Mutations in a nanobody designed against a DUF2551 domain-containing protein

The target, a DUF2551 domain-containing protein, is represented by this sequence: MGSIRSKIKSRVEKFIEVDSTGYRRAILCIFIKVKKATIDELHEMLGKKYNVSRNTVASMVGYIHSKLGILRSHKESYKTPMVYTLREEYLDLLMKVVNTPPESSNDAIA

The starting nanobody, numbered sequentially and not by an antibody convention, is: QVQLQESGGGLVQPGGSLRLSCAASGTTLAGTYAGWYRQAPGKERELVASINFVDLTNYAESVEGRFTISRDNVKNTLYLQMNSLKPEDTAMYYCRDFDTKSWGQGTQVTVSS

All structures and binding outcomes described here are computed, and none has been measured.

1. The first design carries V54→T in CDR2, and computed binding goes down sharply. In the starting nanobody, V54 rests against C29 on a target helix, whereas the mutant cannot be placed reliably on the target. Threonine is close to valine in size but exchanges a methyl group for a hydroxyl, which suggests that polarity is unwelcome here. The starting sequence remains the working design.

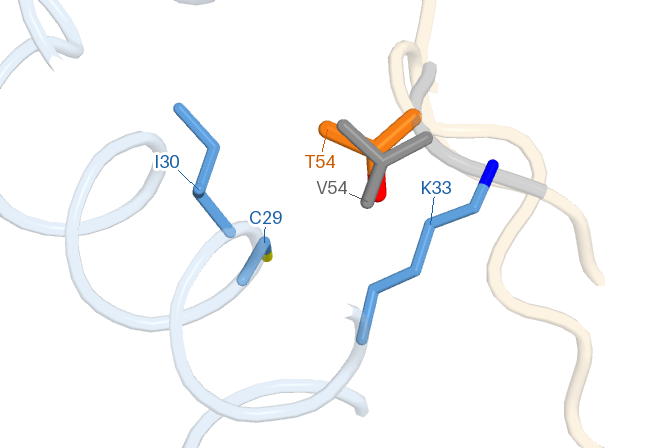
V54→T beside target C29, I30 and K33, with the old side chain in gray, the new one in orange and target residues in blue. In every panel, a dashed line is a polar contact in that particular model; the text counts only contacts that most of the models share.

2. Two CDR1 mutations, T32→S and Y33→W, are made together, and predicted affinity rises. Position 32 only grazes target K49 with either side chain. Y33 lies against target P102, while W33 also reaches R25, C29, N99, T100 and P101. The broader indole ring is a plausible source of the gain, although the paired change cannot establish this. Both mutations enter the working design.

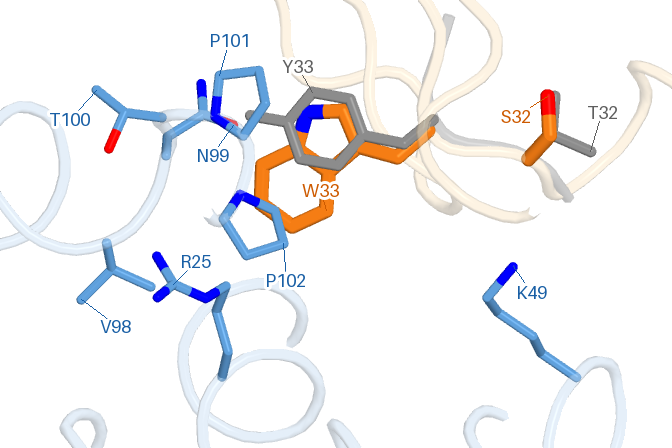
T32→S and Y33→W with target R25, K49 and V98 to P102.

3. With F53→I in CDR2, the modelled interaction gets much weaker. The phenyl ring spans target A26, I30 and K49, of which isoleucine keeps only A26, and binder L56 also parts from target C29. In this background, the smaller, branched side chain appears to leave the helical surface poorly covered. The working design keeps F53.

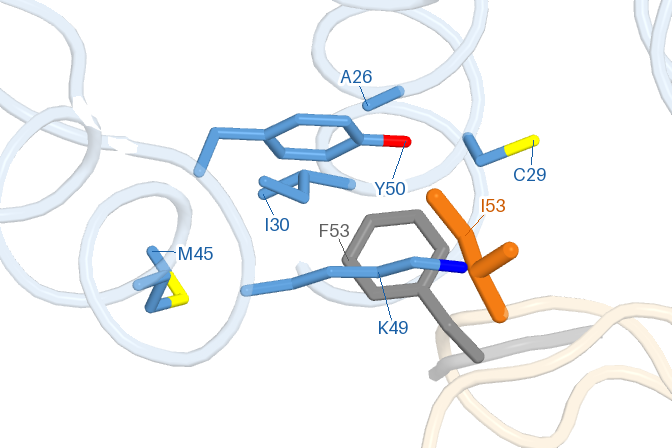
F53→I among target A26, C29, I30, M45, K49 and Y50.

4. The CDR2 mutation N52→Q is predicted to be advantageous. Glutamine preserves the hydrogen bond to target N99, adds one to the backbone of V98 and lies against C29, probably because its extra methylene extends the amide's reach. Nearby, binder F53 gains target M45, L46 and Y50, although W33 loses target C29 and N99, and binder S50 loses P101. Q52 is carried forward.

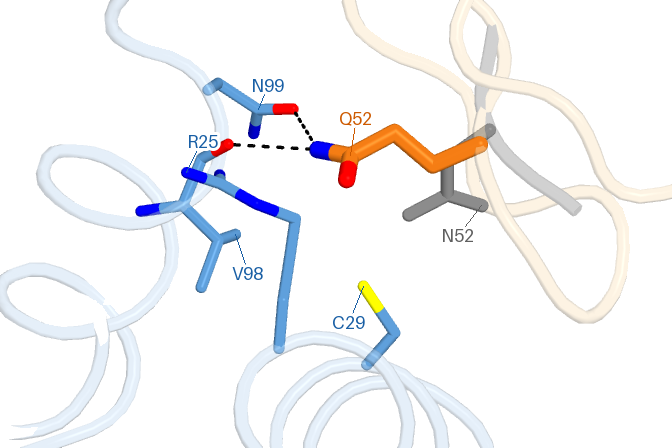
N52→Q with target R25, C29, V98 and N99.

5. L56→Y, also in CDR2, leaves computed binding about level. Tyrosine retains leucine's packing against target C29 and I32, and also meets and hydrogen-bonds to N99. The site seems to have room for a larger side chain, but an added hydrogen bond need not bring a net gain, since polar groups give up water to form it. L56 stays.

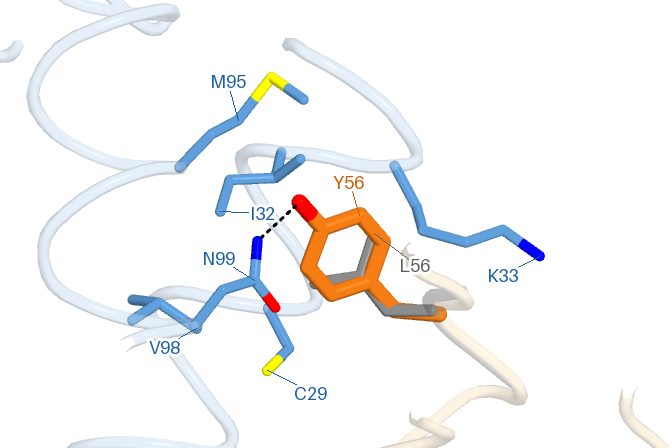
L56→Y beside target C29, I32, K33, M95, V98 and N99.

6. The next design combines S50→D and F53→S in CDR2 and ranks far lower. Beforehand, binder S50 only brushes target N99, while F53 sits among target A26, I30, M45, L46, K49 and Y50. No dependable arrangement of the mutant complex emerges. Withdrawing a ring from a largely hydrophobic patch could be responsible, as could placing a charge beside the interface, and the effects cannot be separated. Neither mutation is kept.

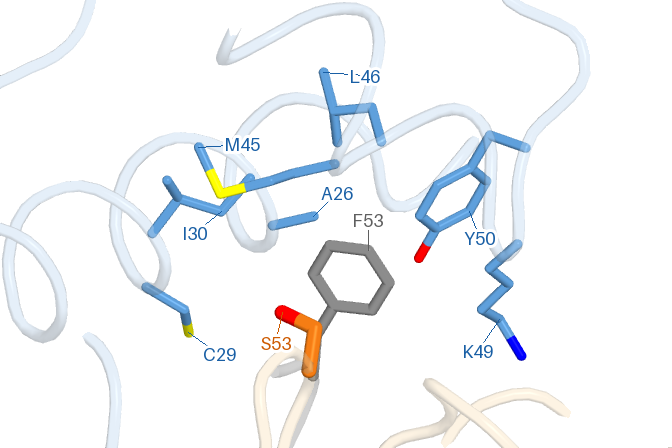
F53→S among target A26, C29, I30, M45, L46, K49 and Y50.

7. In CDR1, A30→S is predicted to be tolerated, with no appreciable change in ranking. Alanine and serine both make only marginal contact with target K49, so the added hydroxyl presumably has little to engage or disturb. The working design retains A30.

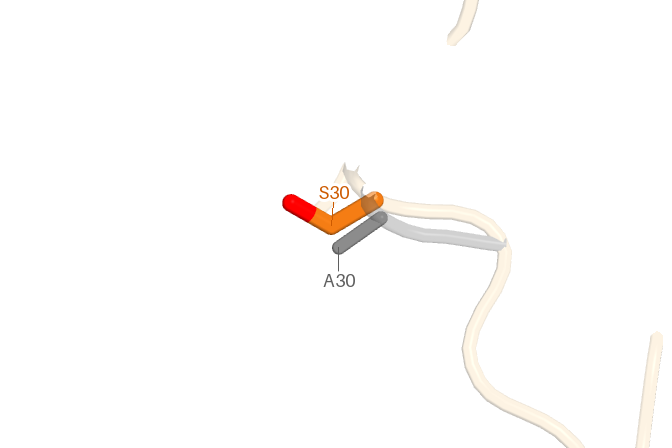
A30→S, with no target residue near enough to be drawn.

8. Predicted affinity holds steady with R96→L in CDR3. The arginine skims target N106, and the leucine skims S105. Elsewhere, binder K101 gains a hydrogen bond to target S104, and binder W103 settles against target A108. These additions near the target's C-terminus bring no evident net benefit, and the mutation is not adopted.

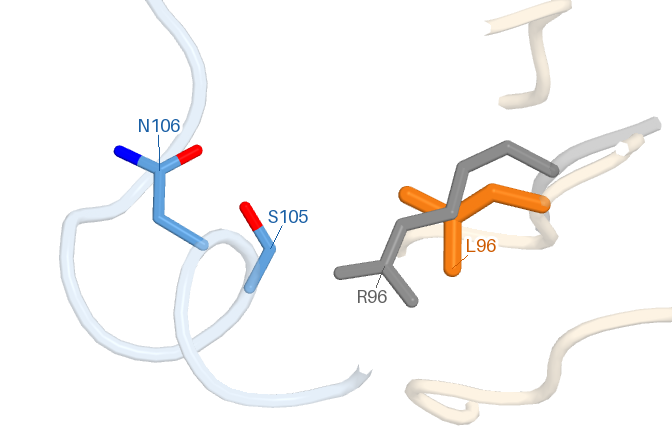
R96→L near target S105 and N106.

9. When CDR1 receives S32→R, the modelled interaction gets weaker. Neither side chain has much contact with target K49, but arginine brings bulk and a positive charge near that lysine, which may be unfavorable. Binder F53 also loses target M45, while W33 gains target N99 and L56 gains M95, so the contacts give no single explanation. S32 is retained.

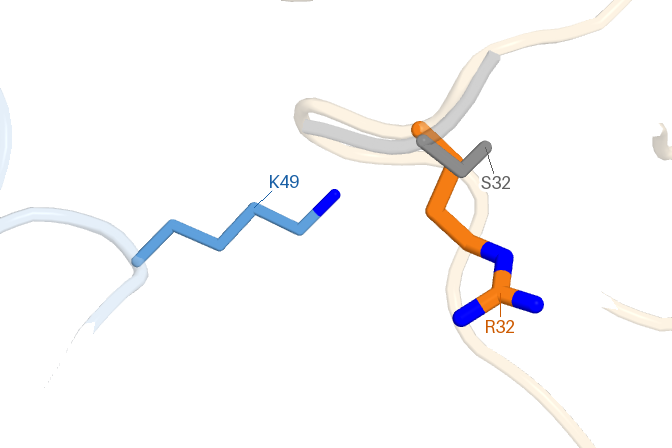
S32→R beside target K49.

10. W33→G in CDR1 is predicted to be severely damaging. In the working design, the indole covers target R25 and the loop residues T100, P101 and P102. With glycine, the nanobody has no well-defined position on the target. Removing the side chain forfeits this packing surface and may also make CDR1 more flexible. W33 remains in place.

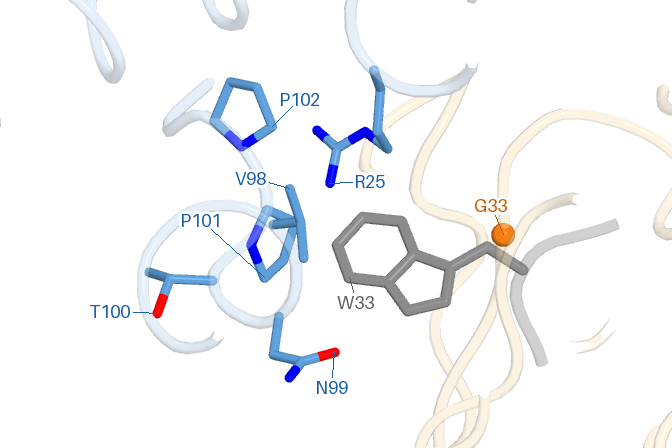
W33→G with target R25 and V98 to P102.

11. F53→I is made again, now alongside Q52, and computed binding goes up. Isoleucine keeps target A26, I30, L46 and Y50 while giving up M45 and K49. Binder L56 gains target M95, although the G31 backbone loses its hydrogen bond to K49 and V54 leaves C29. These exchanges do not by themselves explain the gain. However, only residue 52 distinguishes this design from design 3, so glutamine may seat CDR2 in a way that lets isoleucine fit the hydrophobic patch. I53 joins the working design.

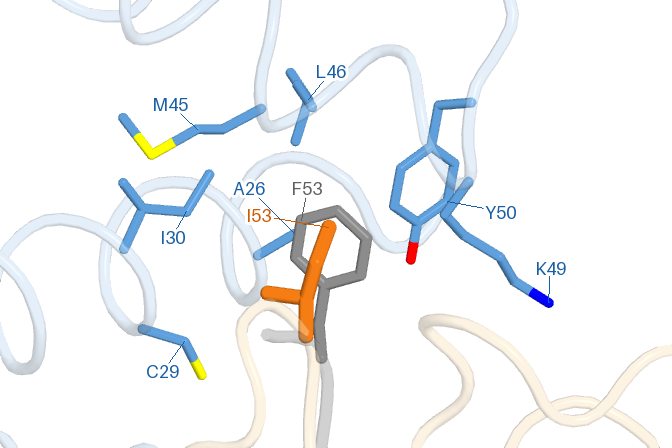
F53→I with target A26, C29, I30, M45, L46, K49 and Y50.

12. With S32→L and W33→F together in CDR1, predicted affinity falls steeply. S32 by now forms a hydrogen bond to target K49, which leucine replaces with simple packing. F33 keeps target R25, P101 and P102 but trades T100 for N99, and binder L56 loses target M95. The missing hydroxyl, the smaller ring or both may account for the decline. The pair is discarded.

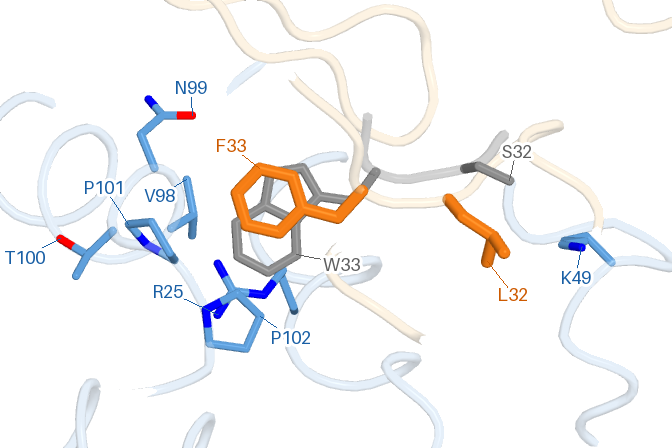
S32→L and W33→F with target R25, K49 and V98 to P102.

13. The design bearing Q52→L in CDR2 ranks much lower. Leucine still meets target C29, but its side chain cannot hydrogen-bond to N99 or the V98 backbone, and framework residue L47 loses target P101. Target N99 acquires packing from binder W33 and a hydrogen bond from binder S50, apparently without making up the loss. This points to the amide as the valuable part of Q52, which is kept.

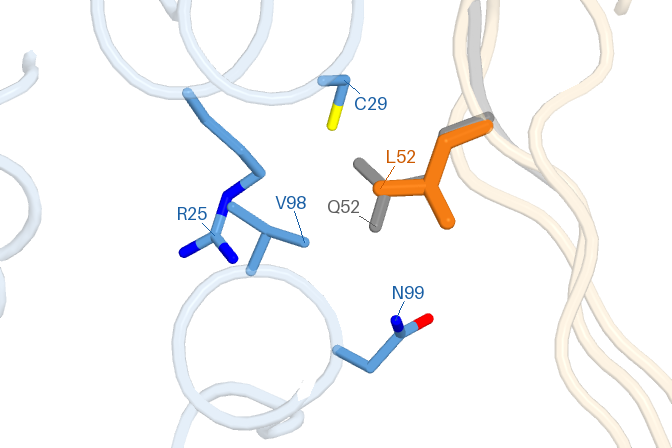
Q52→L beside target R25, C29, V98 and N99.

14. After L56→V in CDR2, computed binding goes down. Leucine bridges target C29, I32 and M95, whereas valine touches C29 and K33, and binder I53 loses target Y50. Given that tyrosine is tolerated in an earlier background, valine is probably too short to span this site. The working design keeps L56.

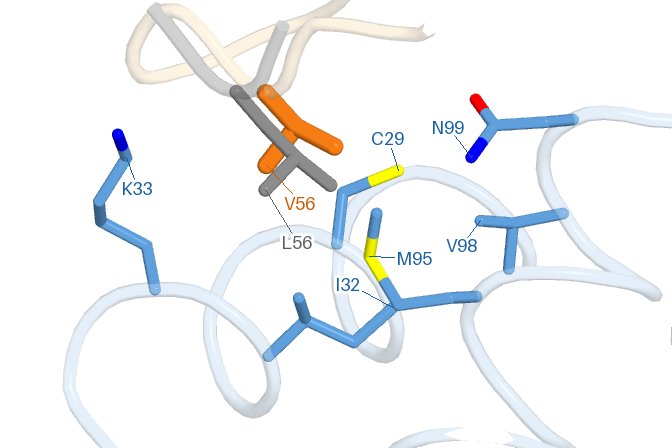
L56→V among target C29, I32, K33, M95, V98 and N99.

15. G31→L adds a side chain in CDR1, and the modelled interaction gets weaker. Glycine lies at the fringe of target K49, and leucine makes only glancing contact with K48 and K49, while binder Q52 gains a hydrogen bond to target R25. The contacts do not explain the decline, though the loop may need glycine's conformational freedom. G31 stays.

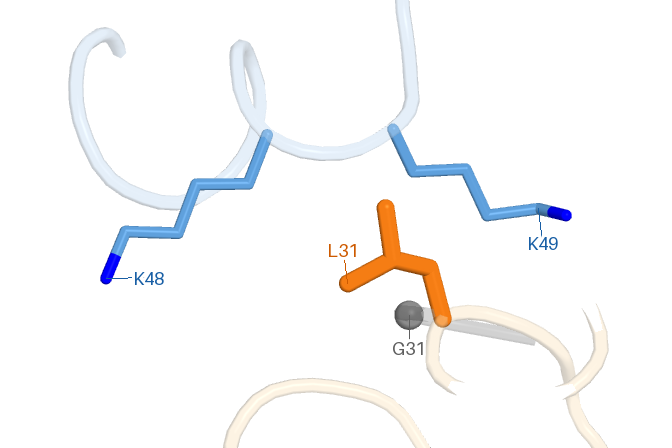
G31→L near target K48 and K49.

16. D55→S in CDR2 leaves predicted affinity essentially unchanged. Both residues scarcely reach target K33, suggesting that the negative charge contributes little at this distance. The mutation is not carried forward.

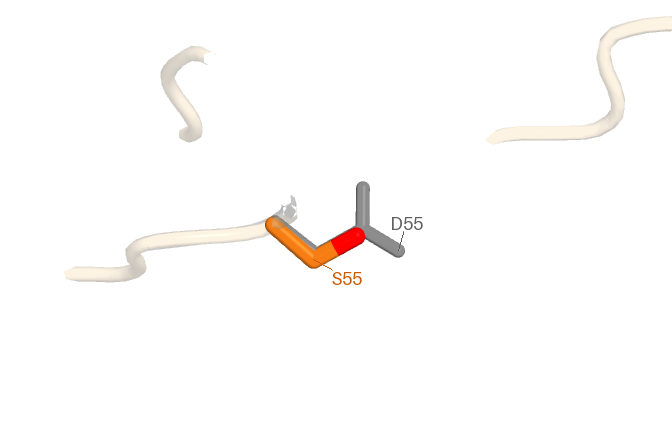
D55→S, with no target residue close enough to appear.

Design 11 is the best overall, carrying T32→S, Y33→W, N52→Q and F53→I. It ranks far higher than the starting nanobody, and its interface is predicted with confidence. Its sequence is: QVQLQESGGGLVQPGGSLRLSCAASGTTLAGSWAGWYRQAPGKERELVASIQIVDLTNYAESVEGRFTISRDNVKNTLYLQMNSLKPEDTAMYYCRDFDTKSWGQGTQVTVSS

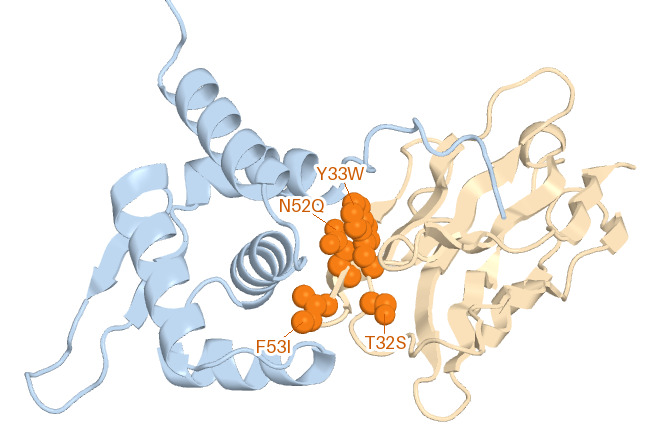
The whole final complex, with the target in pale blue, the nanobody in pale orange and side chains that differ from the start as orange spheres.

The predictions favor a binder that covers the target's hydrophobic helical surface with CDR2 and lays aromatic rings against its P101–P102 loop. On the helices, binder I53 meets A26, I30, L46 and the adjoining Y50, V54 meets I30, K33 and M45, and L56 extends from C29 and I32 to M95. Position 52 is best served by glutamine, whose amide reaches target V98 and N99, and isoleucine outranks phenylalanine at 53 only in its presence. On the loop, tryptophan is the favored residue at 33, supported by the unvaried L47 and F98. Target K49 takes a hydrogen bond from binder S32 and a salt bridge from D99, which is also unvaried.

The predictions disfavor threonine's polarity at 54, loss of the amide at 52, a shorter side chain at 56, removal of the ring at 33 and bulky residues at 31 or 32. Serine at 53 and phenylalanine at 33 are suspect, though each appears only in a paired mutation. The peripheral substitutions at 30, 55 and 96 make little difference to computed binding.